# Designing a nanobody against SufD

The target is the FeS assembly protein SufD from Katanobacteria.

Target sequence: MKKELITFGATDVVTVSPVENTLFIIDYQAWHAKKQLEVLLAQEGVSCQIICAYKLLPNQILDLVTRVTHIAPNTSCDTKVRGVLYDKAKSTYIGEIVIDSRAQGSSSYLENAALVIGSATHNHTEPILKIEADDVSASHSSFTGRIDAGLLYYLQSRGMAITQAEKLLAKAFLASVGV

Starting nanobody, numbered sequentially along the chain: QVQLQESGGGLVQAGGSLRLSCAASGNTDNIFRMGWYRQAPGKERELVASISDKGSTYYADSVKGRFTISRDNAKNTVYLQMNSLKPEDTAVYYCAARGRPQPGPGGFFGGISYYWGQGTQVTVSS

This is the structural model for those sequences.
């Protein structure tokens, strides 16, 4: 599977139309503006993955949109966005799945998960599904939560400082997205 | 959790026909789409044909008009009827299934699941 890194830089909107199976990796670089990735699945039988694993240090902001548009038949996309939020971090993520009436036989999945470590954080996520074909399969999942207190207590009882335990669990959480 | 078993491969002369079968077992209620990939020596694996549980089909351009995919939902089995076979159709043919997208436990580790058979050899002699 081809791998493509999406950094945005000074660009706010990146549009891609893969002609082969592709993994898109969104690299968070402390953006100050809203960033949007548009993936157009216009080649029949193409599948892609979108992965974003981000860490918001205190006061950092993420404002991200992903839009996956299935245009051709038998296309697929698996989108996973996963983040860790420290003090006063603000995360806004909009994940959009569009399946055109022509895209029969297509599949799409959207998952976002946020782990809140800091306080005074803001995390807003919104799935948007616009499905115009009837022989398709699409789903989404969203999670926001804190580190399990029992697990944190266990690690501390094994001699780990609370900040070490949080860092370990944050790293494990981000790594579970599969990169 | 889903097992796929191919059958029906073999040796056939050019212009001949073969019918491949793939039976799915295990947790088959989650299968959305089943089909066939093939891999010739020195080539990448390519999608040949697939069919959804509602009957939406896909065919690669190289096989359109010669191959027909069908599905027996009661038996969780797909068939690939391969007619007018050419030497360039020689490959290992893999049955594949694409599961419905599902959230994982607690909303984690979900996604689109893919399942593969062990492959069956198809050889077309000139």
């Amino acid at each position: 599977m081809k791998k493509e890194l999406i950094t945005f830089g000074a660009t706010d909107v990146v549009t891609v139309s893969p002609v082969e199976n592709t993994l898109f990796i969104i690299d968070y670089q402390a953006w100050h503006a809203k960033k949007q990735l548009e993936v157009l699945l216009a080649q029949e039988g193409v599948s892609c993955q979108i992965i974003c694993a981000y860490k918001l240090l205190p006061n950092q902001i993420l404002d991200l949109v992903t839009r996956v548009t299935h245009i051709a038949p038998n296309t697929s996309c698996d989108t996973k966005v996963r983040g860790v939020l420290y003090d006063k971090a603000k995360s806004t993520y909009i994940g959009e799945i569009v399946i055109d009436s022509r895209a029969q036989g297509s599949s799409s999945y959207l998952e976002n998960a946020a782990l809140v470590i800091g306080s005074a954080t803001h995390n807003h996520t919104e799935p948007i599904l616009k499905i115009e074909a009837d022989d398709v399969s699409a789903s989404h999942s969203s999670f926001t939560g804190r580190i399990d207190a029992g697990l944190l207590y266990y690690l501390q009882s094994r001699g780990m400082a609370i900040t070490q335990a949080e860092k370990l669990l944050a790293k494990a959480f981000l790594a579970s997205v599969g990169v | 959790q889903v097992q796929l078993q191919e059958s029906g491969g073999g040796l056939v002369q050019a212009g001949g026909s073969l019918r491949l079968s793939c039976a799915a077992s295990g947790n088959t209620d989650n299968i959305f789409r089943m089909g066939w990939y093939r891999q010739a020596p020195g080539k990448e694996r390519e999608l040949v044909a697939s069919i959804s549980d509602k009957g939406s089909t896909y065919y690669a351009d190289s096989v359109k008009g010669r191959f027909t995919i069908s599905r027996d939902n009661a038996k969780n089995t797909v068939y690939l009827q391969m007619n007018s076979l050419k030497p360039e159709d020689t490959a290992v043919y893999y049955c594949a299934a694409r599961g419905r997208p599902q959230p994982g436990p607690g909303g984690f580790f979900g996604g689109i699941s893919y399942y593969w058979g062990q492959g069956t050899q198809v050889t077309v002699s000139s």

All structures and binding effects here come from computation, not measurement.

Variant 1. G106S+G111M changes two glycines in the binder's CDR3. Gly106 grazes target Phe143, and Gly111 lies lightly against target Asp78, Lys80 and Tyr109. The predicted effect on binding is strongly detrimental, and no reliable pose emerges. Methionine may be too large so close to the target's strands, although the serine could also contribute.

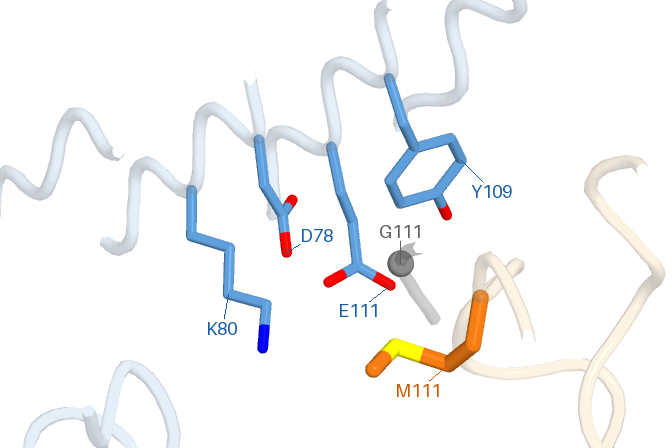
G111M near target Asp78, Lys80, Tyr109 and Glu111, with the old side chain gray, the new one orange and target residues blue. Each close-up shows one of several predicted models, with close polar atoms joined by dashes; some don't hold up in repeat predictions, and the text doesn't count them.

Variant 2. F32V+I112A alters CDR1 and CDR3. Binder Phe32 rests on target Gly105, Asp135, Val136 and Ser137, while Ile112 lies against target Ser107 and Ser108 and hydrogen-bonds through its backbone to Asp78. The prediction flags a possible large affinity loss, with no dependable placement of the binder. Both changes shrink hydrophobic side chains, which probably leaves the interface underfilled.

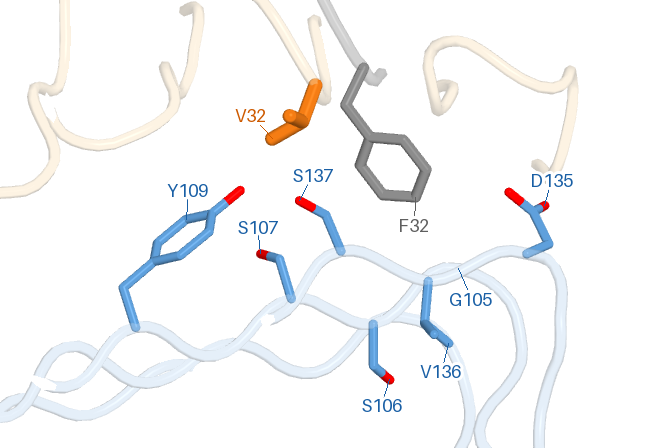
F32V beside target Gly105, Asp135, Val136 and Ser137.

Variant 3. P101I replaces a CDR3 proline that sits against target Tyr109, Ser137 and Ala138. Following this change, the modelled complex shows severely impaired binding and no settled geometry. Isoleucine is also nonpolar, so the likely loss is proline's compact shape or its restraint on the loop backbone.

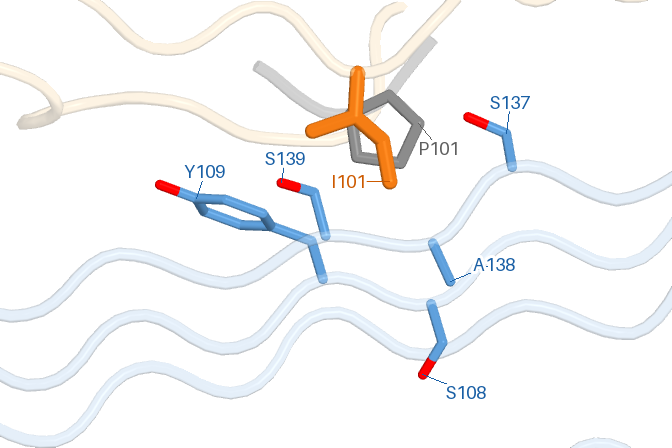
P101I near target Tyr109, Ser137 and Ala138.

Variant 4. F32I+G106A changes the binder's Phe32, which covers target Gly105 and Asp135 to Ser137, and Gly106, at the edge of target Phe143. The computed effect is strongly detrimental, and the pose becomes uncertain. A branched side chain may be a poor substitute for the flat ring, but the alanine's contribution cannot be separated.

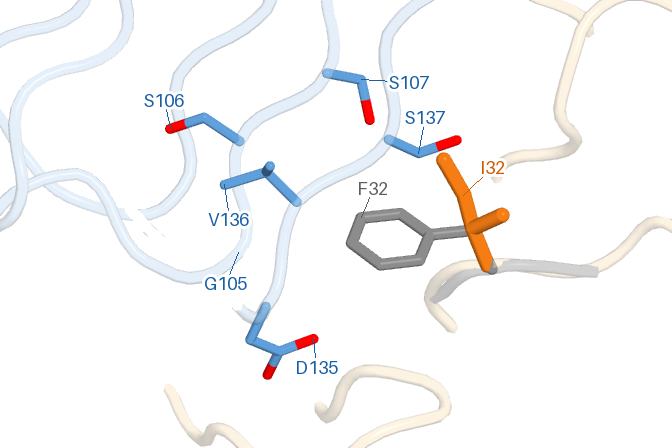
F32I near target Gly105, Val136 and Ser137, with the variant overlaid on the parent's pose.

Variant 5. R100L+G106W changes two CDR3 residues with only marginal contacts, Arg100 to target Ser137 and Gly106 to target Phe143. A large drop in predicted affinity is flagged, and no credible complex forms. Tryptophan may be too bulky, or arginine may support the loop; the parent's sparse contacts do not settle this.

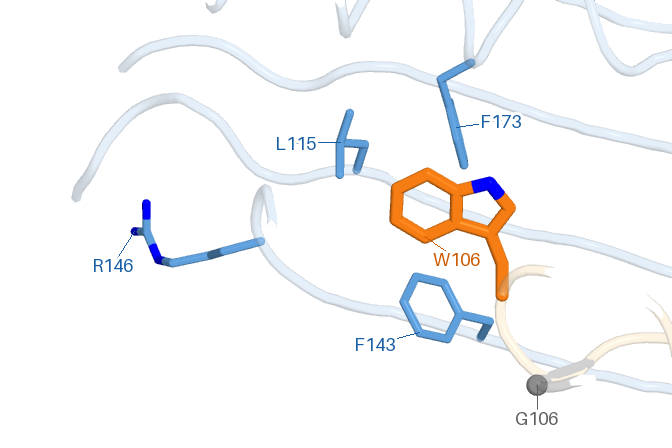
G106W near target Leu115, Phe143, Arg146 and Phe173, with the variant superposed on the parent's pose.

Variant 6. F109L changes a CDR3 residue that leans on target Ser176 and makes a backbone hydrogen bond to target Glu111. The complex now shows improved predicted binding, and this variant becomes the parent. Leucine keeps both contacts. Binder Phe108 adds packing against target Glu111, and binder Ser56 shifts its packing from target Asp135 to Gln104. The ring at 109 appears dispensable, and removing it may let the neighboring residue settle.

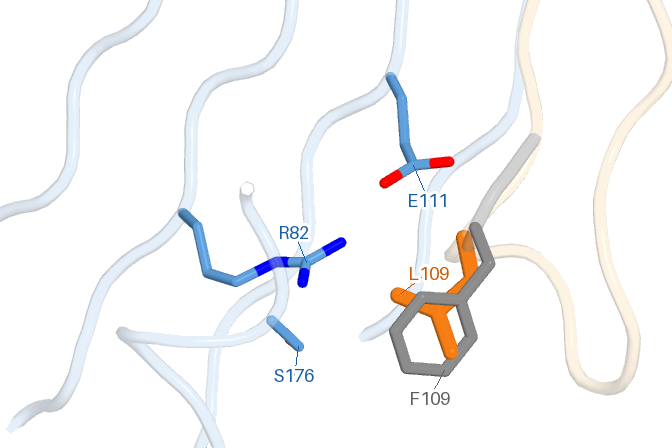
F109L beside target Arg82, Glu111 and Ser176.

Variant 7. R33T+G106L replaces Arg33 in CDR1, which packs against and hydrogen-bonds to target Asn74, and Gly106, which only brushes target Phe143. The modelled effect on binding is favorable, and both changes are carried forward. Thr33 just reaches target Gly105, while binder Ser50 takes up a hydrogen bond to Asn74. Leu106 now packs against Phe143, although binder Pro103 loses its packing on target Ser141. Leucine on an aromatic ring is a plausible gain, but neither change is isolated. Position 106 evidently does not require glycine.

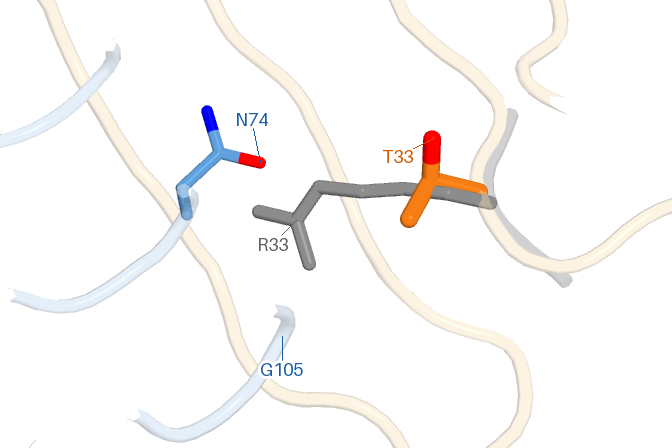
R33T near target Asn74 and Gly105.

Variant 8. S56T+P103G changes Ser56 in CDR2, which touches target Gln104 and hydrogen-bonds to Asp135 by both backbone and side chain. It also removes the CDR3 proline that skims target Tyr109, Ser139 and Ser141. The flag is a possible no-op for predicted affinity, so the parent stays. Thr56 adds contact with target Gly105 and keeps its side-chain bond to Asp135, but its backbone bond goes, as does that of binder Gly107 to Ser141. Small gains and losses may cancel.

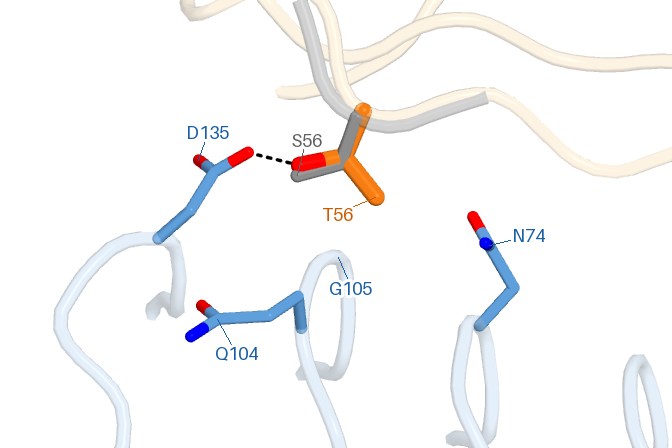
S56T among target Asn74, Gln104, Gly105 and Asp135.

Variant 9. R98L+Y114T replaces two polar contacts in CDR3. Arg98 hydrogen-bonds to target Asn74, Ser107 and the backbone of Gly105, and Tyr114 hydrogen-bonds to target Ser76. Following these changes, the complex is predicted to bind much more weakly. Leu98 only grazes Ser76 and Ser107, and Thr114 makes no lasting contact. Binder Phe32 and Ile112 gain packing on target Ser107 and Asp78, respectively, but this polar patch seems to need long side chains that can donate hydrogen bonds.

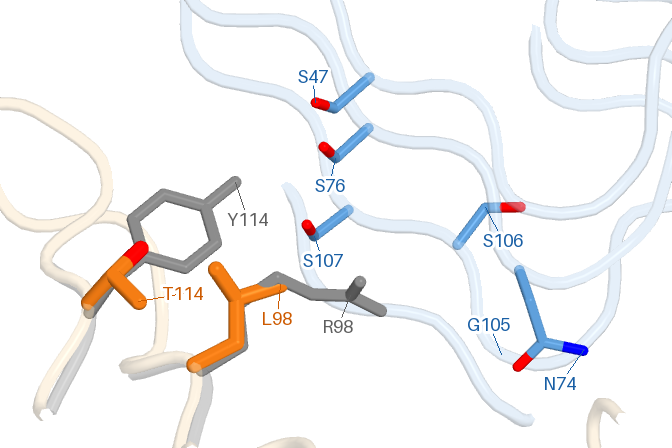
R98L+Y114T facing target Asn74, Ser76, Gly105 and Ser107.

Variant 10. G111T adds a side chain where the binder's CDR3 passes close to target Asp78, Lys80 and Tyr109. Its predicted effect is strongly detrimental, leaving no trustworthy pose. This single change shows that a lightly contacting residue can matter greatly. Binder Gly110 and Ile112 both bond to the target's strands through their backbones, and glycine between them probably supplies the necessary clearance or backbone angles. The same reasoning fits the methionine in variant 1.

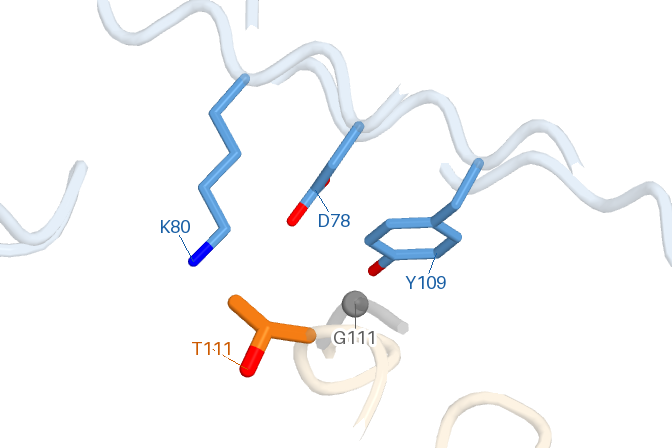
G111T against target Asp78, Lys80 and Tyr109.

Variant 11. R98L+F108I removes the binder's arginine that bonds to target Asn74, Gly105 and Ser107, and the CDR3 ring that spans target Glu111, Ala113, Phe143 and Phe173. The computation flags a possible affinity loss, and the parent is retained. Leu98 packs against target Ser76 and Ser107 without hydrogen bonds, and Ile108 reaches only Phe143. Either loss could account for the decline. The decline is milder than in variant 9, which suggests that binder Tyr114 contributes.

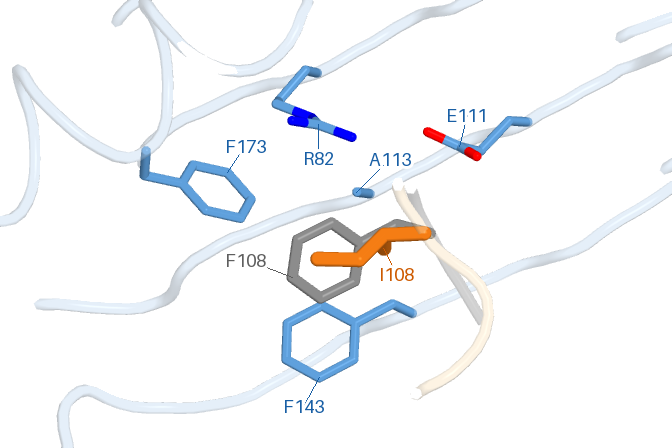
F108I near target Glu111, Ala113, Phe143 and Phe173.

Variant 12. F32D+I112N puts polar groups at two hydrophobic binder positions. Phe32 covers target Gly105 and Asp135 to Ser137, and Ile112 lies along target Ser107 to Tyr109, with its backbone bonded to Asp78. The resulting complex shows greatly impaired predicted binding and no well-defined pose. Burying these groups probably costs too much hydration, and Asp32 may also repel target Asp135.

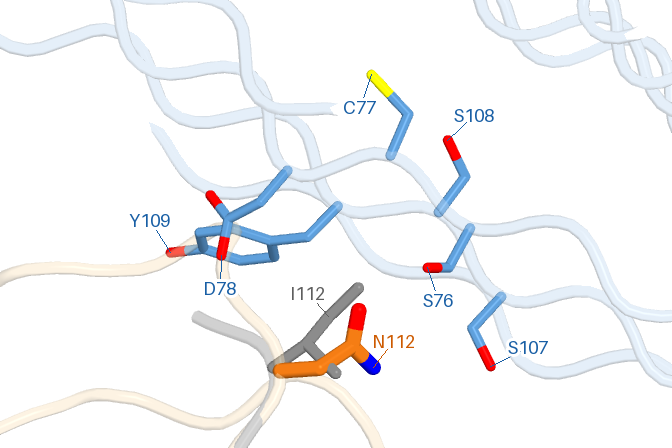
I112N near target Asp78, Ser107, Ser108 and Tyr109, with the variant placed on the parent's pose.

Variant 13. F32W+Q102G enlarges the CDR1 ring lying on target Gly105 and Asp135 to Ser137, and removes a CDR3 glutamine that brushes target Tyr109. The expected effect on binding is strongly detrimental, and the binder cannot be placed with confidence. Tryptophan may overfill the site, or glycine may loosen the loop. Smaller, charged and larger replacements of Phe32 all accompany large losses, which suggests a close fit, though each comes with a second change.

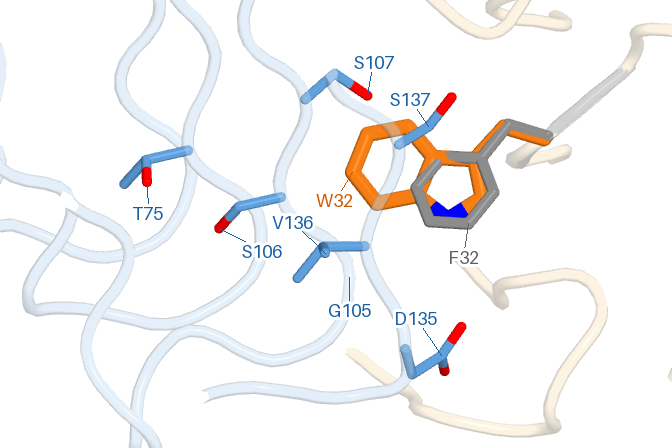
F32W near target Gly105, Asp135, Val136 and Ser137, with the variant overlaid on the parent's pose.

Variant 14. S52T+L109G changes Ser52 in CDR2, which hydrogen-bonds to target Asp135, and Leu109 in CDR3, now held only by its backbone bond to target Glu111. A possible gain in predicted affinity is flagged, and this variant becomes the parent. Thr52 keeps its bond and also packs against Asp135, while Gly109 keeps the backbone bond. In the binder's framework, Tyr37 bonds to the backbone of target Gly45 and Leu47 packs against that residue, although binder Glu44 approaches the like charge of target Glu20. Binder Phe32, Lys54 and Ser56 lose contacts with target Asp135, Asp134 and Gln104, respectively. The benefit may come from a small repositioning of the binder, and neither change can claim it alone.

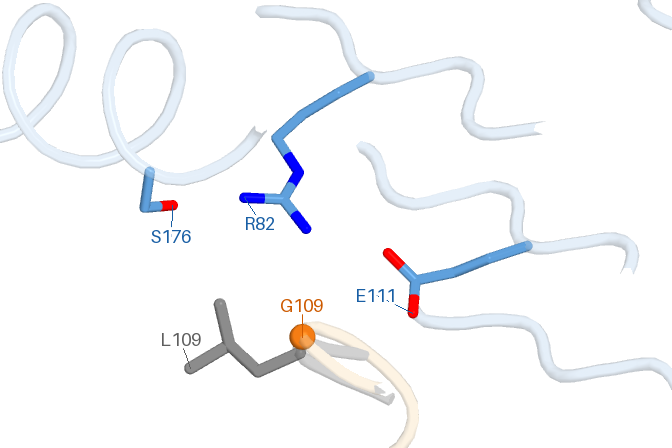
L109G beside target Arg82, Glu111 and Ser176.

Variant 15. G107P+F108L changes adjacent CDR3 residues. Gly107 makes a backbone bond to target Ser141, and Phe108 contacts target Arg82, Glu111, Ala113, Phe143 and Phe173. Following these changes, modelled binding is essentially unchanged, and the parent stays. The backbone of Pro107 bonds to target Arg82 and Ser176, while Leu108 only skirts target Lys80, Arg82 and Ser176. Binder Gly109 loses its bond to Glu111, and Leu106 gains contact with Ala113. The loop seems to find a different but comparable arrangement.

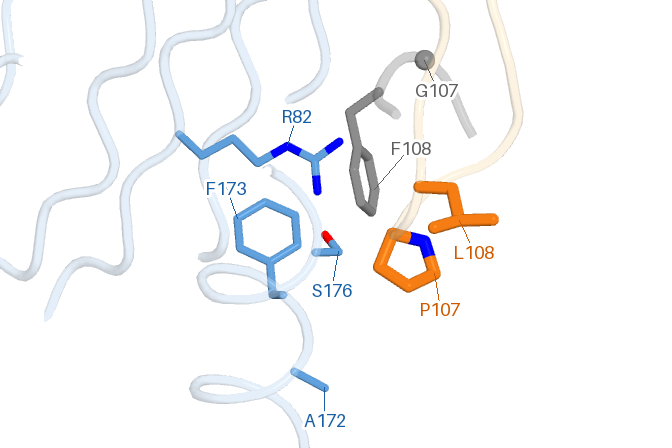
G107P+F108L near target Arg82, Phe173 and Ser176, with the parent superposed on the new pose.

Variant 16. F108L+Y114W changes the CDR3 ring that reaches from target Arg82 to Phe143 and Phe173, and the tyrosine that lies on target Ser47 and Ser76 and hydrogen-bonds to the latter. The predicted effect is detrimental, so neither change is kept. Leu108 retains only the two phenylalanines, and Trp114 makes faint contact with the serines without bonding. Binder Tyr37 and Leu47 lose their framework contacts, while Lys54 regains a bond to target Asp134, and Tyr58 and Arg98 regain contact with target Asn74. The missing hydroxyl and the reduced packing at 108, here without Pro107, are both plausible causes.

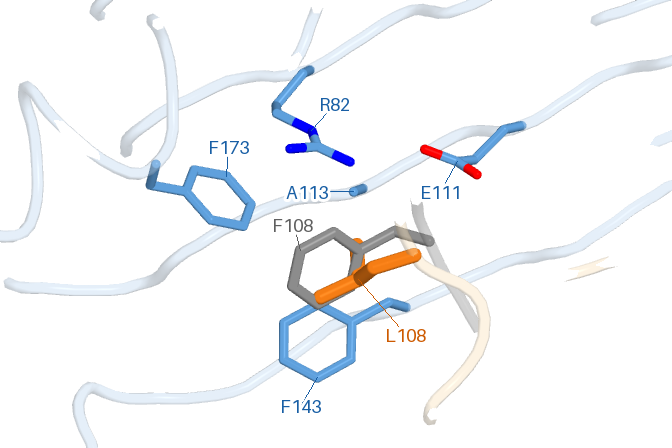
F108L near target Arg82, Glu111, Ala113, Phe143 and Phe173.

The best design is variant 14, which differs from the start by R33T+S52T+G106L+F109G. It is predicted to bind far better, with a confidently modelled interface.

Final sequence: QVQLQESGGGLVQAGGSLRLSCAASGNTDNIFTMGWYRQAPGKERELVASITDKGSTYYADSVKGRFTISRDNAKNTVYLQMNSLKPEDTAVYYCAARGRPQPGPLGFGGGISYYWGQGTQVTVSS

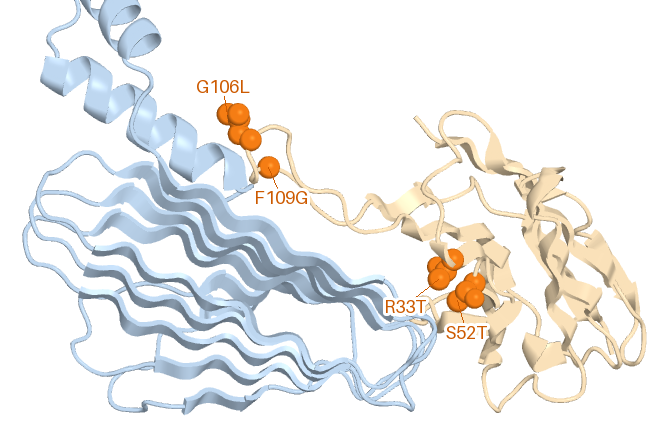
The final complex, with the target pale blue, the binder pale orange and the side chains that differ from the start as orange spheres.

The predictions favor a CDR3 whose backbone lies close along the target's strands, with binder Gly107, Gly109, Gly110 and Ile112 bonding to target Ser141, Glu111, Lys80 and Asp78. Single changes support keeping Pro101 and Gly111, while position 109 needs no side chain.

The remaining preferences rest on paired changes and modelled contacts. They favor binder Phe32 over target Gly105, Val136 and Ser137, and Ile112 along target Ser107 to Tyr109. Target Phe143 suits Leu106 and Phe108, and the latter also reaches target Phe173. The polar patch around target Ser76 and Ser107 favors hydrogen bonds from Arg98 and Tyr114, while target Asn74 and Asp135 pair with small hydroxyl side chains at binder positions 50, 52 and 56.

The predictions argue against adding a side chain at binder position 111, replacing Pro101, shrinking Phe32 or Ile112 or making them polar, and giving up the hydrogen bonds of Arg98 and Tyr114.